# Reading a minibinder's interface with TrmO

The target is TrmO, the tRNA (N6-threonylcarbamoyladenosine(37)-N6)-methyltransferase of Enterococcus, or possibly one domain of it. The site consists mostly of loops and mixes aromatic, aliphatic and polar side chains.

Target sequence: MEIKEIGKVKQTDAGVYLELLPEYQDGLIGLDDFSHLYVLYWFHHLDIPELRGTTVSKPYTNGPEELGTFATRGPVRPNPIALSAAKITSIQGNKVYLEYQDAEDNSPILDIKPYTASSDVLETFQGPEWCAHWPQSFERSGNFDWGAEFNFSE

Starting minibinder, 86 residues: SEAELARKLKIALISTARMQNERTKFAALSQVGNVLDKALSRRIAIRAALNAARTLKRNGVREGHEDFERFIERRYGDEVDLEEYR

Backbone model:
Amino acid sequence: MEIKEIGKVKQTDAGVYLELLPEYQDGLIGLDDFSHLYVLYWFHHLDIPELRGTTVSKPYTNGPEELGTFATRGPVRPNPIALSAAKITSIQGNKVYLEYQDAEDNSPILDIKPYTASSDVLETFQGPEWCAHWPQSFERSGNFDWGAEFNFSE
Amino acid sequence: SEAELARKLKIALISTARMQNERTKFAALSQVGNVLDKALSRRIAIRAALNAARTLKRNGVREGHEDFERFIERRYGDEVDLEEYR
């Protein structure tokens, strides 16, 4: 199984954008009609065999003693793939400009998908009680003390 | 070798401390810290973490620096003089 890098995340003083390899530029046709996208990028500095072997941990202070890696969104996992939503501000050639992006400069891009209501909005959902107090939307997550939620001591 | 792994994990710590998304950053710090403690002797793990902290300070990484101090204190505070590091 082979995954192709399609571009790089660029963090510059003038802004943040996704820069695609020229061979994938036509894949952006029509994307500018969407307000938001998901970017799948690679945590390339965490691509270490010892980190990629992680399948169980205790990541949350108030969480269970054992929590499987796939019940988390943490970047230390068998395939260090990040999934991040972002607002598109413009598209120019092979560059997709974003309001904000989590990825470190020069992070490899694996894929881009448009955010759509039919795929991404769940009218109802449930989660475990230990995270019920977490922010209830992407936009509200920036004003929360995440440092208190993660277990650094073990 | 243990030294080579320590160098790779130090780079991983520096990268996680520079992350802008706090949820991702703190998840990564917790997870990398756990691997550090399992894969390296205690003394080597602490040295790798402190070397990462010095690198962040030297490079002027303001936001990551504070969160990394929180990580060091919570994980290694019994064995590290944080006043000397600061």

Binder helix 1 lies along target H45, I48, E50 and L51, and the following loop meets target D102. Helix 2 crosses target G74 to V76 and, with helix 4, meets target W146, F150 and F152.

Every structure and effect here comes from computational prediction of the interface, not from measurement. Each mutant is made from, and compared with, the best design so far, called the incumbent.

## Helix 2 and the target's aromatic stretch

Problem: Binder E22 rests against target W146, while binder L29 grazes target F152. What do E22T and L29R do together?

Solution: The predicted effect is strongly negative. The mutant cannot be placed reliably on the target, so contacts offer no explanation, and neither mutation can be singled out.

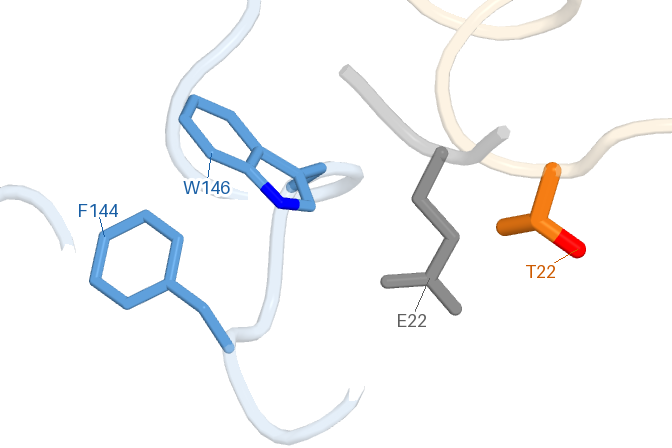
E22T near target F144 and W146, with the old side chain gray, the new one orange and target residues blue. Here and below, any dashes link polar atoms that lie close in one sampled model; a bond that most other predictions lack is treated as absent in the text.

Problem: Binder S30 hydrogen-bonds to the backbone of target N151. How does the longer side chain of S30Q fare?

Solution: It scores above the incumbent and is carried forward. Q30 contacts target P59 and F152 and hydrogen-bonds to the E154 backbone, while binder R70 gains a bond to the target G147 backbone. Glutamine probably helps by combining reach with a polar tip.

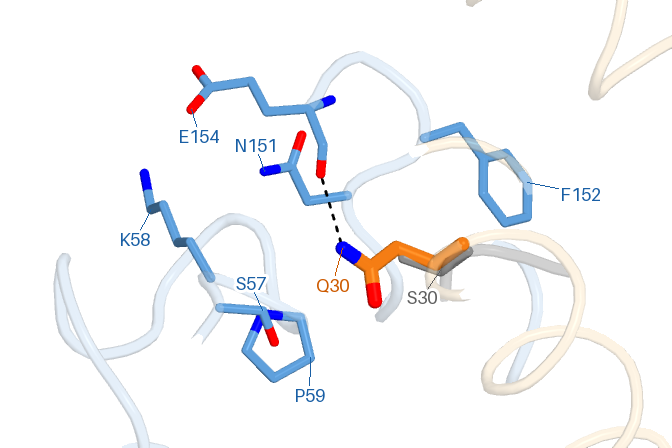
S30Q among target P59, N151, F152 and E154.

Problem: Binder F26 nestles among target W146, G147, F150 and F152. What follows from F26T?

Solution: A large predicted loss follows, with no dependable model of the complex. Threonine is probably too small and polar to replace a ring among these aromatics.

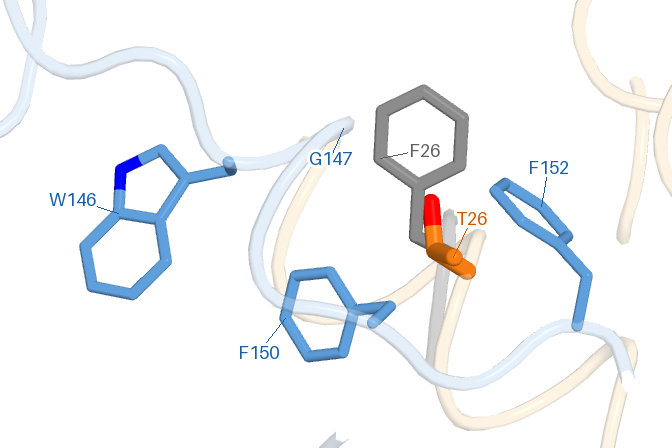
F26T with target W146, G147, F150 and F152.

Problem: F26S replaces the same ring, and R70V replaces the binder arginine that touches and hydrogen-bonds to target G147. How does the pair compare?

Solution: It scores far below the incumbent. S26 reaches only target F150, and V70 touches target F152. Lost aromatic packing is a likely cause, though the missing arginine bond may contribute.

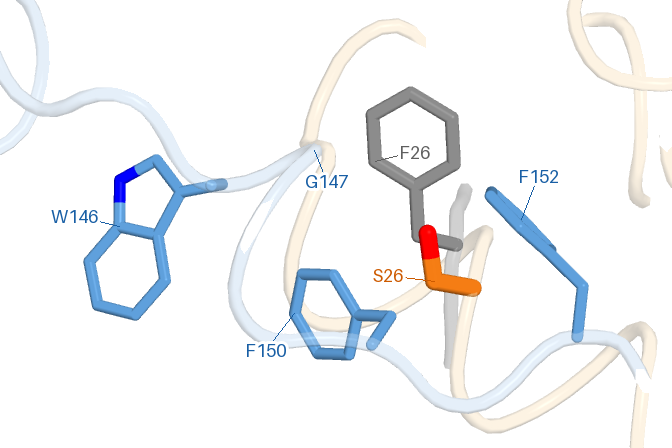
F26S facing target W146, G147, F150 and F152.

## The central loop and its flanks

Problem: Binder A12 lightly brushes target H45, L46, I48 and L51. Binder Q31 lies against target G74 and V76 and hydrogen-bonds to the V76 backbone. What happens with A12I and Q31Y?

Solution: The pair is computed to be highly unfavorable, and the binder's placement becomes uncertain. Either larger side chain might crowd the interface, but no contacts are available to check this.

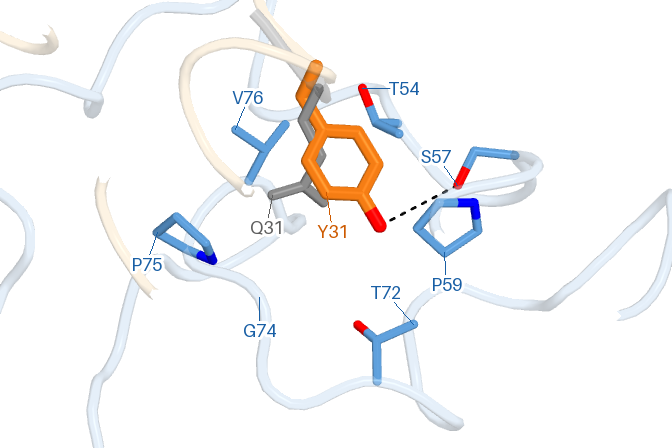
Q31Y near target T54, G74, P75 and V76.

Problem: Binder A28 sits on target P75, and binder Q30 engages target P59, F152 and E154. What is the effect of A28Y with Q30H?

Solution: The predicted loss is large. Y28 contacts target F43, G74 and P75, while H30 touches target P59, N151 and F152 and bonds to the N151 backbone. Binder T24 loses target F43 and P75, suggesting that tyrosine displaces it, although histidine may share the blame.

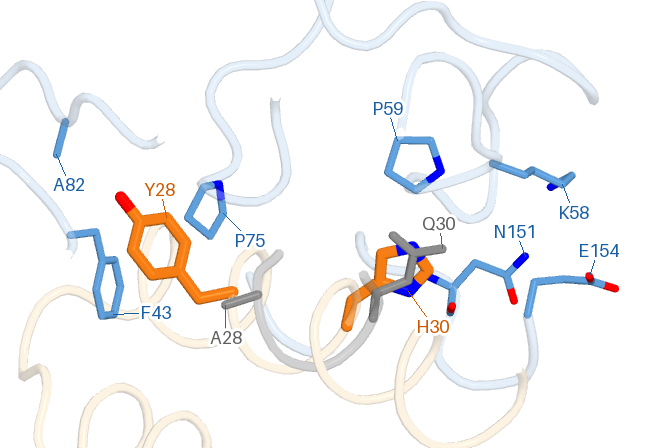
Q30H and A28Y with target F43, P59, P75 and N151.

Problem: Binder R74, on helix 4, leans on target F152. Does R74L change the ranking?

Solution: It is predicted to be neutral, and R74 stays. Leucine also touches F152, so a nonpolar side chain may be enough here.

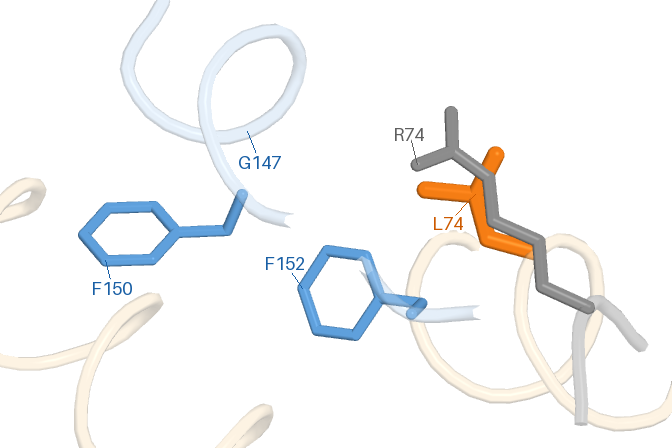
R74L beside target G147, F150 and F152.

Problem: A12Y enlarges the binder alanine near target L46 and I48, and E22V alters a partner of target W146. Where does this mutant rank?

Solution: It scores far below the incumbent, without a trustworthy arrangement of the two proteins. Crowding by tyrosine is plausible, but its effect cannot be separated from that of valine.

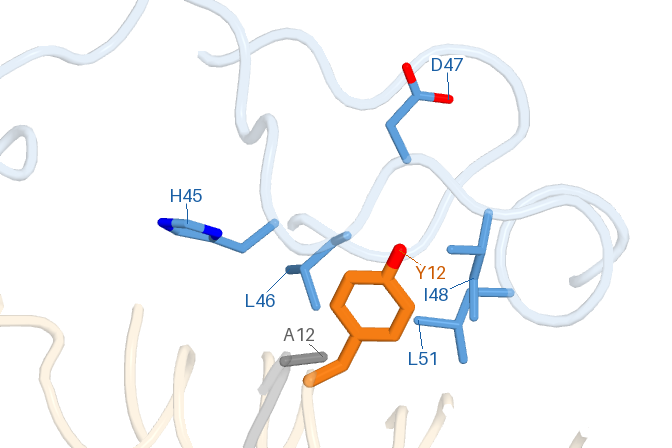
A12Y among target H45, L46, I48 and L51.

Problem: Binder A28 contacts target P75, whereas binder A39 has no consistent partner on the target. What do A28G and A39H bring?

Solution: They bring a predicted gain, and both join the incumbent. G28 only skims target P75 and V76, H39 reaches target E50, and binder M19 gains contact with P75. The extra room, the histidine contact or both could be responsible.

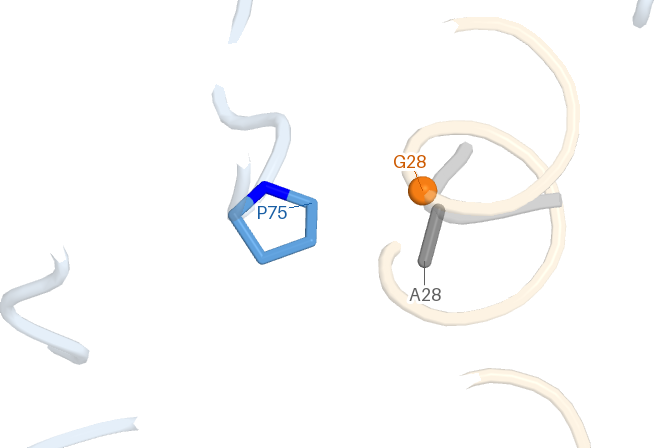
A28G next to target P75.

## Around the binder's loop and helix 2

Problem: Binder R23 lies against target W146. How does an aromatic replacement, R23W, perform?

Solution: The predicted effect is negative. W23 keeps W146 and adds target Y60, T72, R73, G74 and F150. These contacts do not explain the result, and they show that touching more of the target need not improve a design.

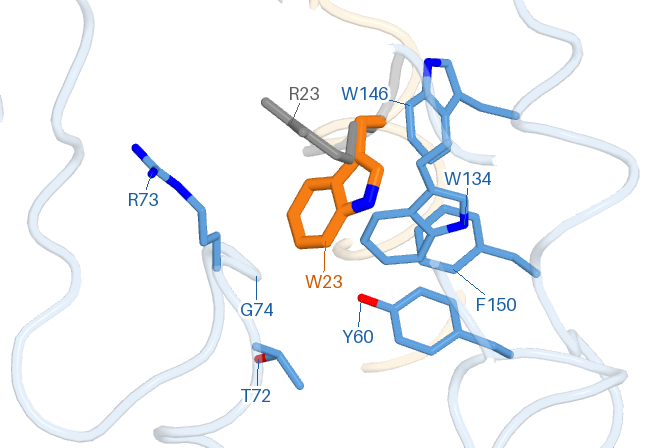
R23W with target Y60, T72, R73, G74, W146 and F150.

Problem: In the binder's loop, Q20 touches target Y100 and hydrogen-bonds to the Q101 backbone. What does Q20S do?

Solution: The mutant scores level with the incumbent and is not kept. S20 bonds to target Y100 and the D102 backbone, apparently exchanging one polar arrangement for a comparable one.

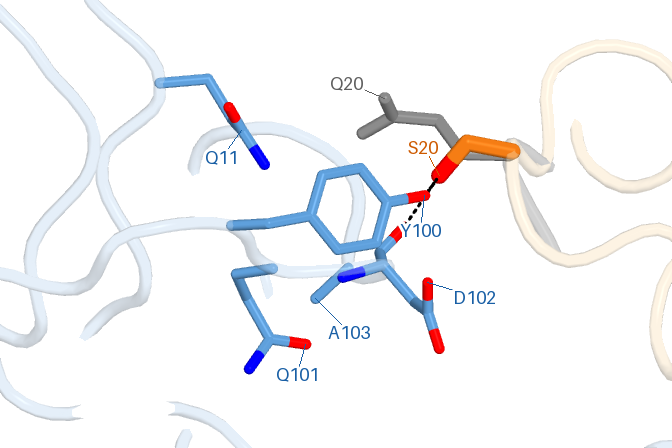
Q20S near target Y100, Q101 and D102.

Problem: Binder G28 makes only glancing contact with target P75 and V76. What happens with G28Y alone?

Solution: It is predicted to be strongly deleterious. Y28 again meets target F43, G74 and P75, while binder M19 loses P75 and binder L9 loses target L51. Tyrosine alone is thus enough for a large loss, probably because its bulk shifts the binder.

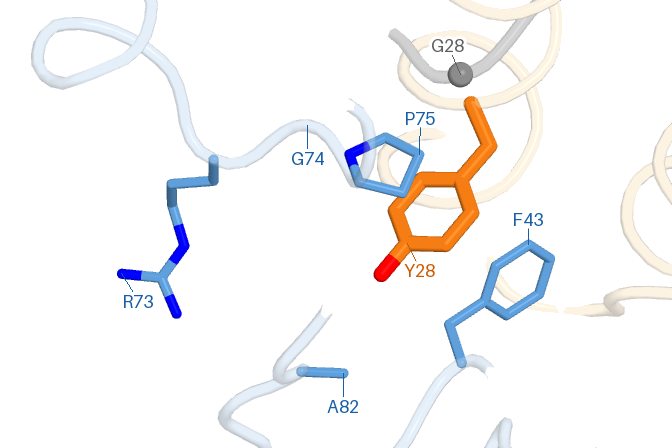
G28Y against target F43, G74 and P75.

Problem: Binder E22 touches target W146, and binder F71 touches target F152. How does the charge reversal E22K fare alongside F71V?

Solution: The predicted effect is neutral, leaving the incumbent in place. K22 and V71 keep those respective partners, which suggests that neither the negative charge nor the ring is essential.

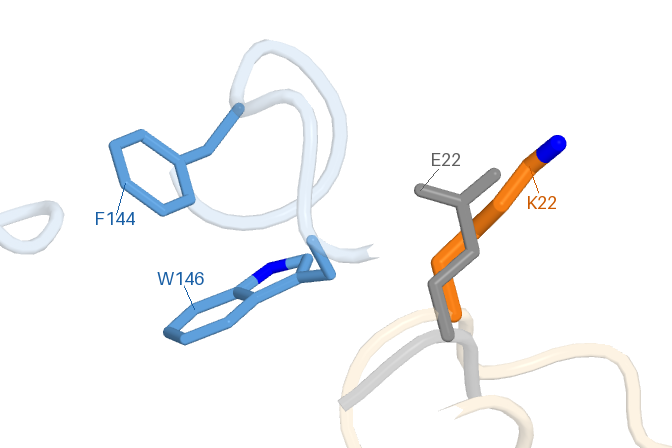
E22K beside target F144 and W146.

Problem: Binder N21 touches and hydrogen-bonds to target D102, and binder F26 occupies the target's aromatic cluster. What comes of N21I with F26I?

Solution: The combination is computed to be very unfavorable. I21 touches target D102 and F138, bonding to D102 through its own backbone, and I26 retains all of the ring's partners. A branched side chain may fit them less well, though losing the asparagine amide could also matter.

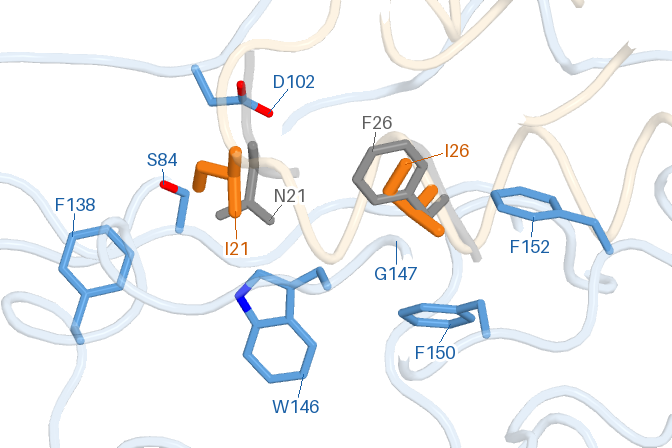
F26I and N21I with target D102, F138, W146, F150 and F152.

Problem: Binder Q31 contacts target G74 and V76 and bonds to the V76 backbone. Where does Q31I land?

Solution: It scores below the incumbent. I31 touches target T54 and V76, but its side chain cannot hydrogen-bond, which probably leaves the target backbone without a partner there.

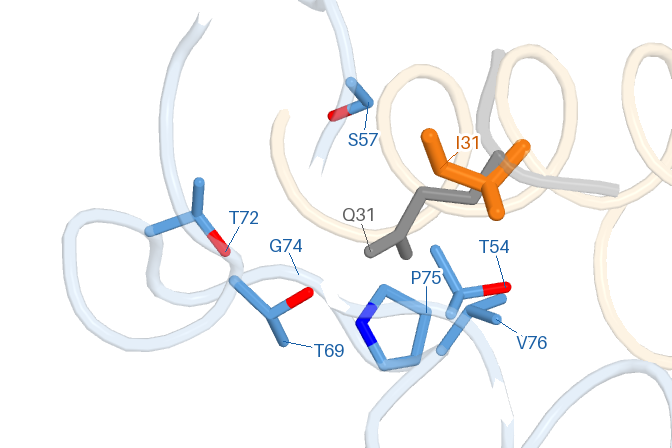
Q31I near target T54, G74 and V76.

Problem: Binder Q30 now touches target P59 and E154, hydrogen-bonding to S57 and the E154 backbone. What does the similarly sized Q30M do?

Solution: The result is a predicted loss. M30 rests on target P59 and F152 without those bonds, so length alone seems insufficient here.

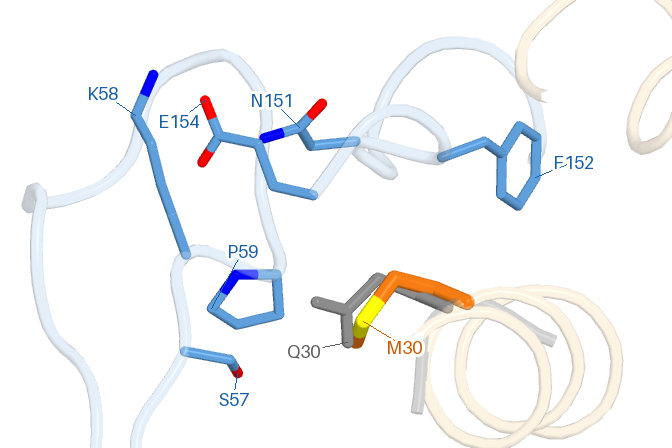
Q30M among target S57, P59, F152 and E154.

Problem: Binder R23 contacts target W146, while binder E69 makes no lasting contact with the target. How do R23Q and E69I compare with the incumbent?

Solution: The pair is predicted to be beneficial, and both mutations are carried forward. Q23 still touches W146 and I69 still lacks a target partner, so the contacts neither explain the gain nor assign it to one mutation.

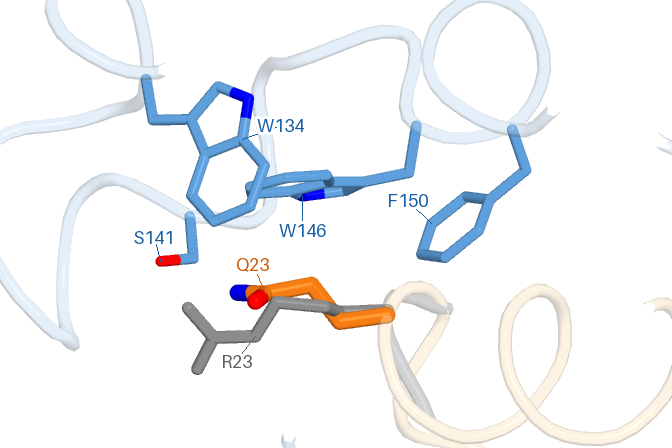
R23Q near target W146 and F150.

## Helix 1 and the aromatic cluster

Problem: Binder K8 lies on target I48, and binder A12 just reaches target H45, L46, I48 and L51. What is the effect of K8V with A12L?

Solution: The predicted effect is strongly negative. L12 presses against target L46, I48 and L51, but V8 has no regular partner. Binder L5 and V35 lose target E50, and binder L9 loses L51. Leucine may wedge the helix away, although removing lysine could contribute.

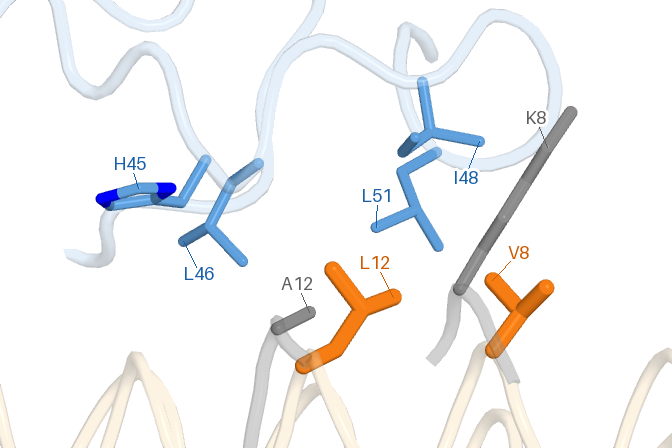
A12L and K8V with target H45, L46, I48 and L51.

Problem: Binder T16 brushes target L46, and binder F26 contacts target W146, G147, F150 and F152. How do T16W and F26Y fare?

Solution: This mutant scores far below the incumbent. Y26 keeps the same partners, while W16 spreads over target F43, L46 and P75, and binder M19 loses P75. Tryptophan may crowd its neighbor, or the added hydroxyl may suit the cluster poorly.

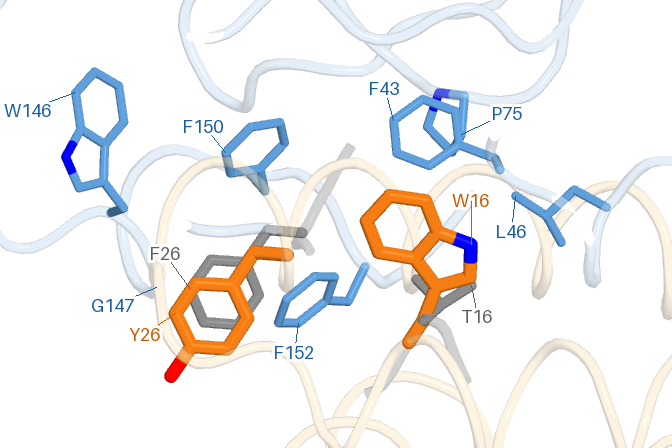
F26Y and T16W with target F43, L46, P75, W146 and F152.

## The whole interface

The best design carries R23Q, A28G, S30Q, A39H and E69I. It scores far above the start, and its interface is predicted with confidence.

Final sequence: SEAELARKLKIALISTARMQNEQTKFAGLQQVGNVLDKHLSRRIAIRAALNAARTLKRNGVREGHEDFIRFIERRYGDEVDLEEYR

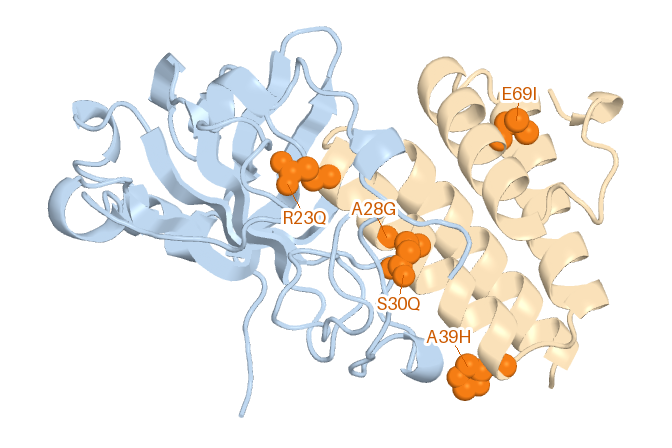
The final complex, with the target pale blue, the binder pale orange and side chains that differ from the start as orange spheres.

The predictions favor phenylalanine at binder position 26, set among target W146, F150 and F152. Every mutant replacing it scores far lower, though only threonine is tested alone. They also favor glutamines at binder positions 30 and 31, the first bonding to target S57 and E154 and the second to target V76. The nonpolar replacements tried at these positions are unfavorable.

Small residues are favored at binder position 28, over target P75, and probably at 12, where the evidence comes only from paired mutations. Binder G28 with H39, and Q23 with I69, are supported as pairs, while positions 20, 22, 71 and 74 tolerate at least some change. The predictions argue against tyrosine at 28, tryptophan at 23 and, less certainly, added bulk on the contact face of helix 1, even when the larger side chain touches more of the target.